Biochemist: Our target is a ribbon-helix-helix CopG family protein from Acidobacteriaceae, possibly just one domain of it.
Target sequence: MQSGNITSAHLPQRLRGRVARTRSIGTKLTPDEERKIVAAAEEDGKAPSEWAREILLRAAVHRNSEEMERHIFTELVGLQMLLMNTLEPVLCGERLTREEAATKFRQVQKGKAAQAQELLNRRAEAKEN
The binder is a 63-residue minibinder.
Starting binder sequence: MKFSTKEATLEFLKDSSKQLDYLEKLVAKTDKLSPSEKRKAKKVLRAVLKIASKAKKFILSSN

Here is the predicted structure of the unmutated complex.
Amino acid sequence: MQSGNITSAHLPQRLRGRVARTRSIGTKLTPDEERKIVAAAEEDGKAPSEWAREILLRAAVHRNSEEMERHIFTELVGLQMLLMNTLEPVLCGERLTREEAATKFRQVQKGKAAQAQELLNRRAEAKEN
Amino acid sequence: MKFSTKEATLEFLKDSSKQLDYLEKLVAKTDKLSPSEKRKAKKVLRAVLKIASKAKKFILSSN
């Protein structure tokens, strides 16, 4: 166990910042699944367990990162929608009441996820063509 | 190969940079707002640019 400031006096300084790998997670594989995993690890020059650990950690980090990235993208799309449907018209001379502005804000909040998904779909399609 | 959200965000920020530049020029040139209203509009655009910059840094640093 990695110790804190007070308790670290009993550990060699080199070991104080290192966390030992003491836990495992197991799953059952068919022979074909095992063969595929071993081959992939071998291609990367790694032991199967080390390869699997790296893949699992990457997937765990990537899933959380992908969700946050999607959220950020959606909010940026919403911000652009709001700038172009409220600020730009005002700069061009349109007047908005408080109620009209609130309505536009609500419309953006309702629509930004769908618009973000549409932009992702269009860019994916363009890349494949 | 599917287009990643990270790639989409970076391309969106590039396109949005052009729209933000357009809006900054509109704020400078418009005769439809009082000086006080222009200051507020400039403040909003600066905040949006700051948010975009932070989002870009986060996206580039993730993973």
Everything we discuss, structures and outcomes alike, is computed; no assay has tested any of it. The first candidate is E37D, in the binder's second helix. Would that change be a gain or a loss for binding to the target?

Structural biologist: A loss, by the predictions, and a plain one. E37 has no steady contact with the target, and neither does D37. Both side chains are acidic, with aspartate one carbon shorter. The contacts don't explain the result. The best design so far is still the starting one, with E37.

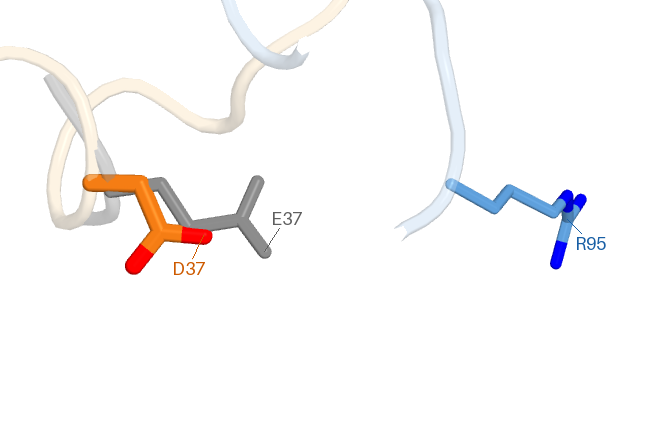
Close-up of E37D, with the old side chain in gray, the new one in orange and the target's R95 in blue. In every panel, a dashed line is a polar contact in that particular model; the description keeps to bonds found in a majority of the models.

Biochemist: Next is F12Y+L23Q, two changes in the first helix. What is the expected binding outcome relative to the best design so far?

Structural biologist: Likely impaired, and by a large margin. In the best design so far, the binder's F12 nestles among the target's F73, L76, V77, Q80 and L119, while L23 lies against L83, M84 and E88. With both changes, the model no longer places the binder confidently, so there are no new contacts to trust. My inference is that added polarity suits these largely greasy surroundings poorly: tyrosine brings a hydroxyl, glutamine an amide. The pair can't tell us which change costs more. Neither is kept.

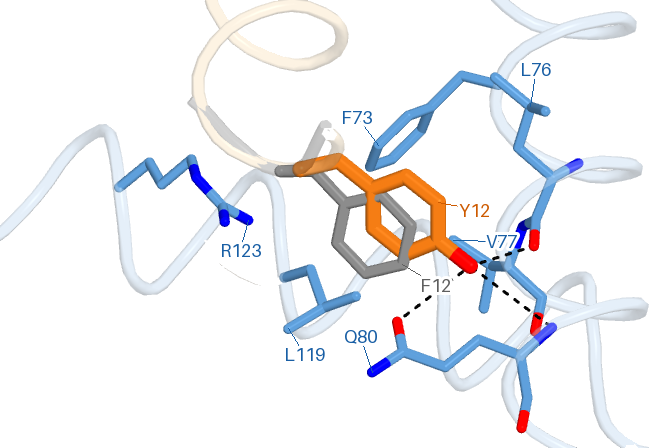
Close-up of F12Y, with the target's F73, L76, V77, Q80, L119 and R123.

Biochemist: L26E is a single change further along the first helix. Where does that candidate land relative to the best design so far?

Structural biologist: Far below it, as modelled. The binder's L26 rests against the target's L91, one nonpolar side chain on another. Glutamate puts a negative charge there, and the predicted placement loses its confidence. The likely reason is that a leucine offers a charge nothing in return. L26 stays.

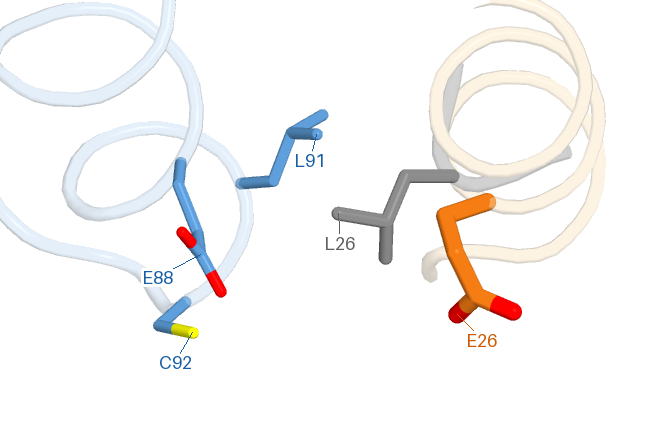
Close-up of L26E, with the target's E88, L91 and C92.

Biochemist: Now Y22F, also in the first helix, which removes only a hydroxyl. Is predicted binding better after it, or not?

Structural biologist: Not. It's much worse. The binder's Y22 both lies against the target's E88 and hydrogen-bonds to it. Phenylalanine keeps the ring but can't make that hydrogen bond, and the model no longer settles on a reliable pose. I infer that the hydroxyl matters because it gives the acidic E88 a polar partner. Y22 is retained.

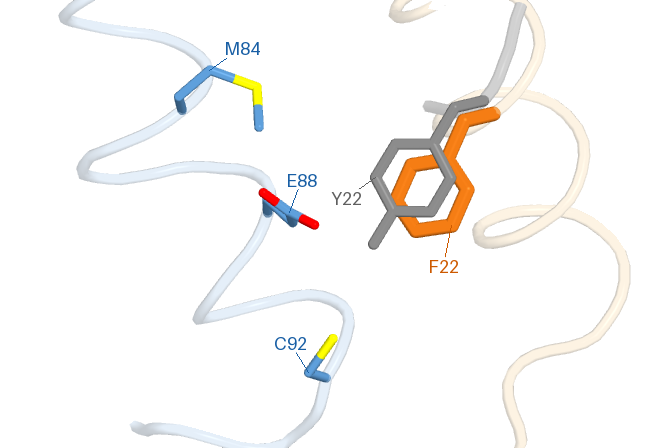
Close-up of Y22F, with the target's M84, E88 and C92.

Biochemist: The next candidate is T5K+L33Q: one change early in the first helix, the other in the loop between the helices. What happens to binding of the target when the binder carries both?

Structural biologist: Binding probably deteriorates, and badly. T5 touches the target's E69 and R70. K5 keeps only R70, which places two positive charges close together. In the loop, L33 sits on L91; Q33 still does, and adds a hydrogen bond to the backbone of V90. The binder's T9 also picks up F73. Repulsion between K5 and R70 is a reasonable suspect, but the changes came together, so L33Q may share the blame. Both are dropped.

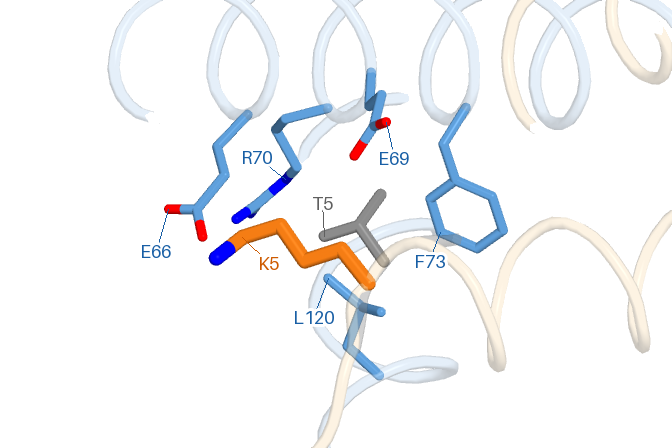
Close-up of T5K, with the target's E66, E69, R70, F73 and L120.

Biochemist: L33F changes that loop position alone. Would it be a gain or a loss for binding?

Structural biologist: A loss, and a large one in the predictions. Yet F33 keeps the leucine's contact with the target's L91 and adds V90. On contacts alone it looks richer, so they don't explain the drop. Phenylalanine is bulkier and may fit less well, but that is only a guess. L33 remains.

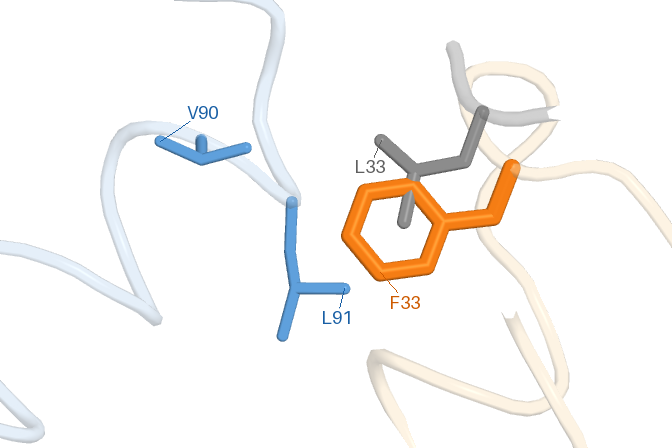
Close-up of L33F, with the target's V90 and L91.

Biochemist: Then K6L+I59T, one change near the start of the first helix and one near the end of the second. What is the expected outcome relative to the best design so far?

Structural biologist: Likely impaired, again by a lot. Both original side chains lie against the same target residue, E69. The predicted pose is unreliable once both change, so the new contacts can't be read. K6L removes a positive charge beside an acidic residue, which is a plausible cost; I59T swaps a greasy side chain for a smaller, more polar one. This pair can't divide the loss between them. The best design so far keeps K6 and I59.

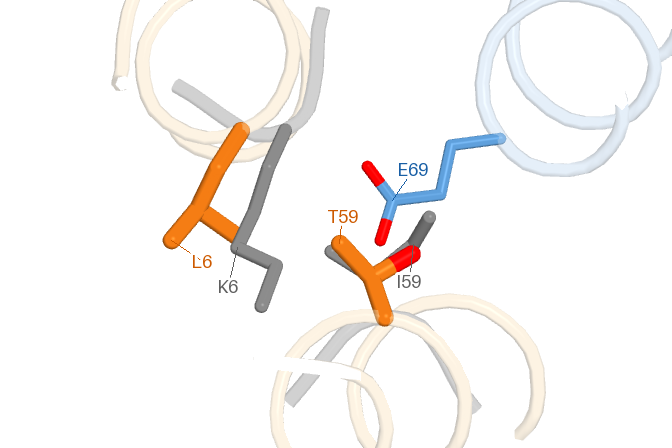
Close-up of I59T and K6L, with the target's E69.

Biochemist: I59H takes position 59 by itself. Where does that candidate land?

Structural biologist: Well below the best design so far, by prediction. I59 lies against the target's E69, and with histidine there the model can't commit to a pose. So position 59 is sensitive on its own. Histidine, like threonine, is more polar than isoleucine, and I infer that the site prefers a nonpolar side chain. I59 stays.

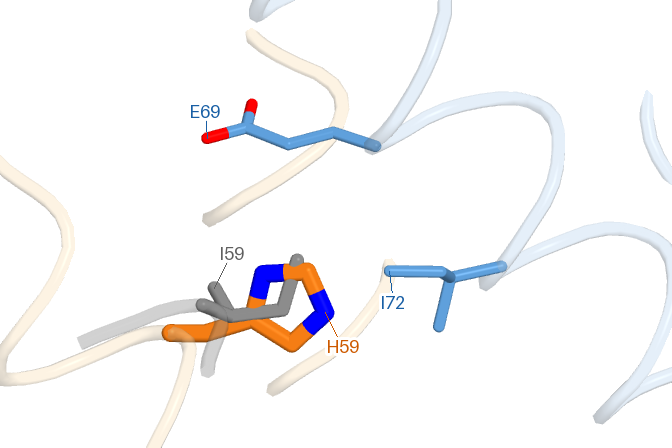
Close-up of I59H, with the target's E69 and I72.

Biochemist: Back to position 5, early in the first helix, with T5M. Is predicted binding better after this change, or not?

Structural biologist: Better, yes. T5 contacts the target's E69 and R70. M5 keeps both and adds F73 and L120. Methionine is longer and less polar than threonine, which probably lets it cover those two greasy residues. Unlike lysine, it brings no charge near R70. T5M is carried forward, so the best design so far now has M5.

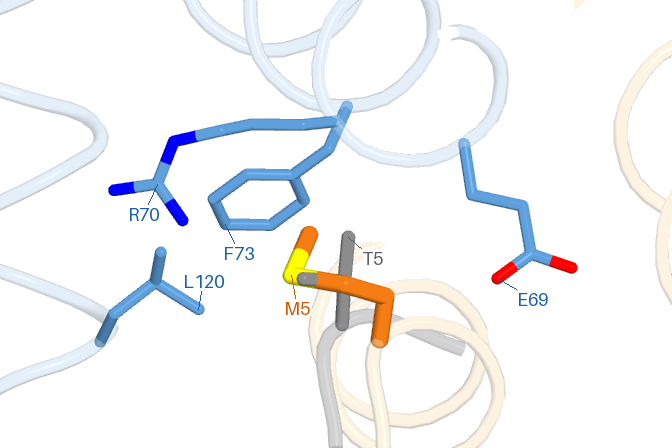
Close-up of T5M, with the target's E69, R70, F73 and L120.

Biochemist: On that new background comes A8N, one helical turn along from M5. What happens to binding of the target?

Structural biologist: Binding probably stays level. A8 only grazes the target's F73, L120 and R123. N8 makes firmer contact with L120 and hydrogen-bonds to R123. Meanwhile the binder's E11 loses its salt bridge with R123, though it still lies against it. A new hydrogen bond traded for a lost salt bridge may explain the even result. The change isn't adopted; A8 stays.

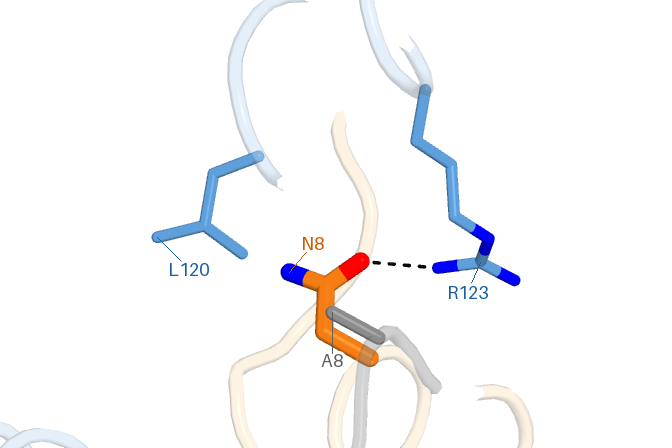
Close-up of A8N, with the target's L120 and R123.

Biochemist: L23F exchanges one nonpolar side chain for a larger, aromatic one in the first helix. A gain or a loss for binding?

Structural biologist: A loss, as computed, and a plain one. Both L23 and F23 touch the target's L83, M84 and E88. The candidate even gains a salt bridge between the binder's E37 and the target's R95. Nothing in the contacts accounts for the drop, though the ring's extra bulk could be awkward here. L23 is kept.

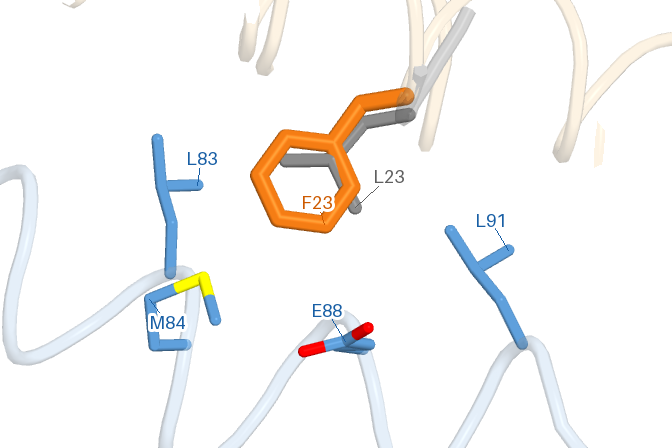
Close-up of L23F, with the target's L83, M84, E88 and L91.

Biochemist: F3Y is in the loop before the first helix. How should it compare with the best design so far?

Structural biologist: Likely comparable. F3 brushes the target's R123 and A124. Y3 rests on both more firmly and reaches K127, and the binder's E11 gains a salt bridge with K127. Those extra contacts bring no predicted advantage, and the contacts don't say why. The best design so far holds on to F3.

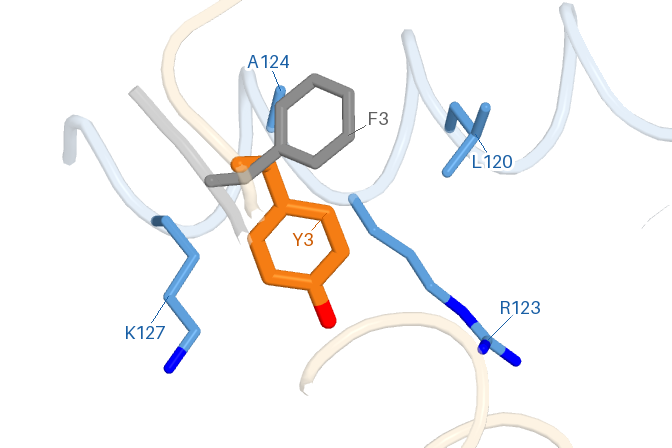
Close-up of F3Y, with the target's L120, R123, A124 and K127.

Biochemist: Next, L23A+L33M, one change in the first helix and one in the loop between helices. Where does this candidate land?

Structural biologist: Far below the best design so far, according to the model. L23 covers the target's L83, M84 and E88, and L33 lies against V90 and L91. With both replaced, no pose is reliable. Alanine is much smaller than leucine and probably leaves part of that surface uncovered. Methionine is still nonpolar, so its share is harder to judge. Neither change is kept.

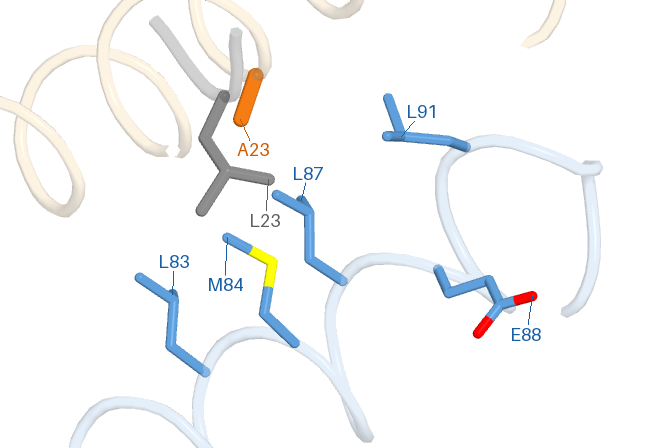
Close-up of L23A, with the target's L83, M84, L87, E88 and L91.

Biochemist: L33M comes again, now paired with V44Q in the second helix. Is predicted binding better, or not?

Structural biologist: Not. It's far worse. L33 holds its place on the target's V90 and L91, while V44 only skims L83. The model loses confidence in the pose with this pair too. Glutamine is more polar than valine, which could hurt beside a leucine. L33M has now appeared in two poor pairs, which is suggestive, but it hasn't been isolated. L33 and V44 stay.

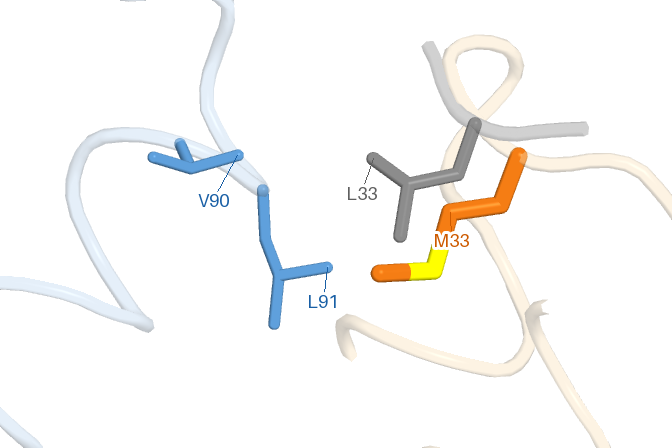
Close-up of L33M, with the target's V90 and L91.

Biochemist: E11T+L23K puts two changes in the first helix. What happens to binding of the target?

Structural biologist: Binding probably deteriorates, sharply. The binder's E11 forms a salt bridge with the target's R123, and L23 sits on L83, M84 and E88. The changed binder has no dependable pose. Threonine has no charge to pair with R123, and lysine places a charge where leucine met L83 and M84. Either could plausibly hurt, and the pair doesn't separate them. Both are set aside.

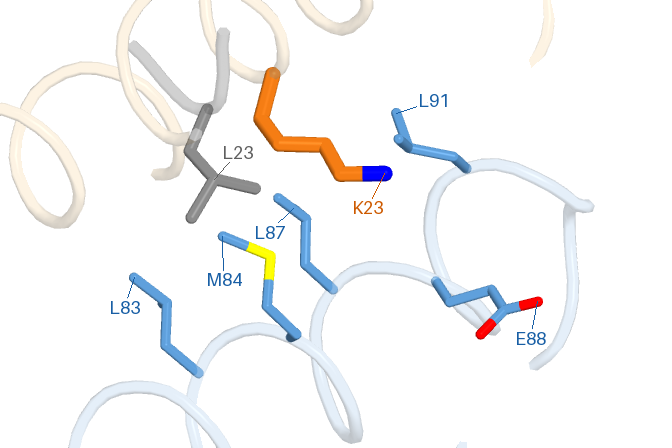
Close-up of L23K, with the target's L83, M84, L87, E88 and L91.

Biochemist: Now E37Q+V48I, both in the second helix. A gain or a loss?

Structural biologist: A loss, and a large one by prediction. Position 37 has no steady target contact before or after. V48 touches the target's L79 and L83; I48 keeps only L83. Other second-helix contacts vanish too: L45 with L87, I51 with L79, and A55 with L76. Isoleucine's added bulk may disturb how this helix sits, but E37Q can't be cleared, since E37D alone also scored as a loss. E37 and V48 remain.

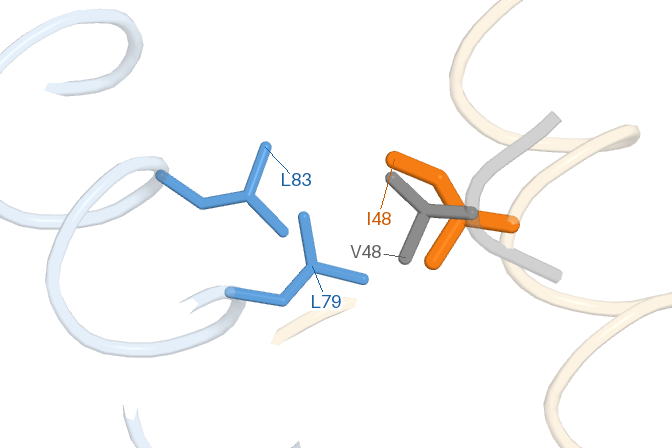
Close-up of V48I, with the target's L79 and L83.

Biochemist: S16L+Q19L replaces two polar side chains in the middle of the first helix with leucines. What is the expected outcome relative to the best design so far?

Structural biologist: Likely improved. S16 skims the target's Q80, and Q19 skims Q80 and M84. L16 now rests firmly on Q80, while L19 covers Q80, L83 and M84. There is a price: the binder's L23 loses M84, and V48 loses L79. The larger nonpolar surface probably outweighs that, though the two leucines share the credit. Both changes are carried forward.

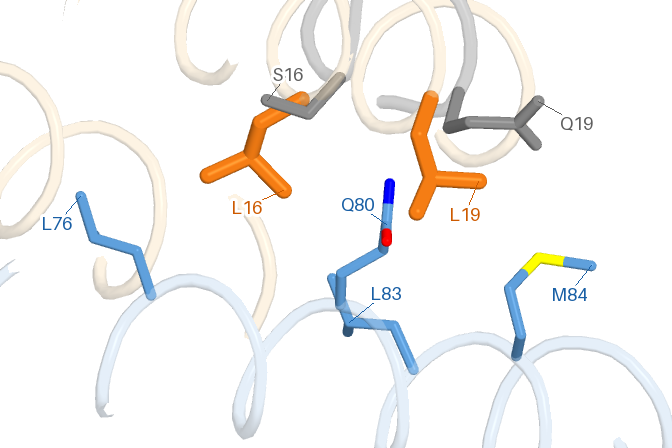
Close-up of Q19L and S16L, with the target's L76, Q80, L83 and M84.

Biochemist: So which design finishes on top?

Structural biologist: The one carrying T5M+S16L+Q19L, predicted to be far better than the start.
Final binder sequence: MKFSMKEATLEFLKDLSKLLDYLEKLVAKTDKLSPSEKRKAKKVLRAVLKIASKAKKFILSSN

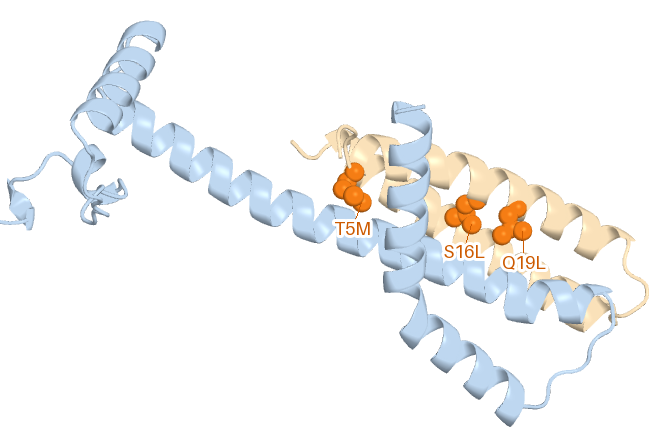
The whole final complex, with the target in pale blue, the binder in pale orange and the side chains that differ from the start as orange spheres.

Biochemist: What, then, does this target want from a binder?

Structural biologist: The predictions favor a first helix with a nonpolar face. Position 5 wants a long, uncharged side chain such as methionine, near the target's F73 and L120; lysine there faces R70 and came with a large loss, though in a pair. Leucines at 16 and 19 help as a pair over Q80, L83 and M84. Keep L26 on L91, and avoid a negative charge there. Keep L23 as well: phenylalanine alone is worse, and glutamine, alanine and lysine all sit in failing pairs. F12 looks worth keeping, though its tyrosine version was tested only alongside L23Q.

Polar groups pay where they have a partner. Y22 needs its hydroxyl for E88. E11 pairs with R123, and losing that charge is a suspected cost, not an isolated one.

In the loop, keep L33 against V90 and L91; phenylalanine fails alone, while glutamine and methionine fail only in company. In the second helix, keep I59 by E69, since histidine alone is a large loss, and treat V48 and E37 cautiously. Positions 3 and 8 look tolerant: F3Y and A8N each leave predicted binding level. The broader caution is that more contacts don't guarantee a better prediction, as L33F shows.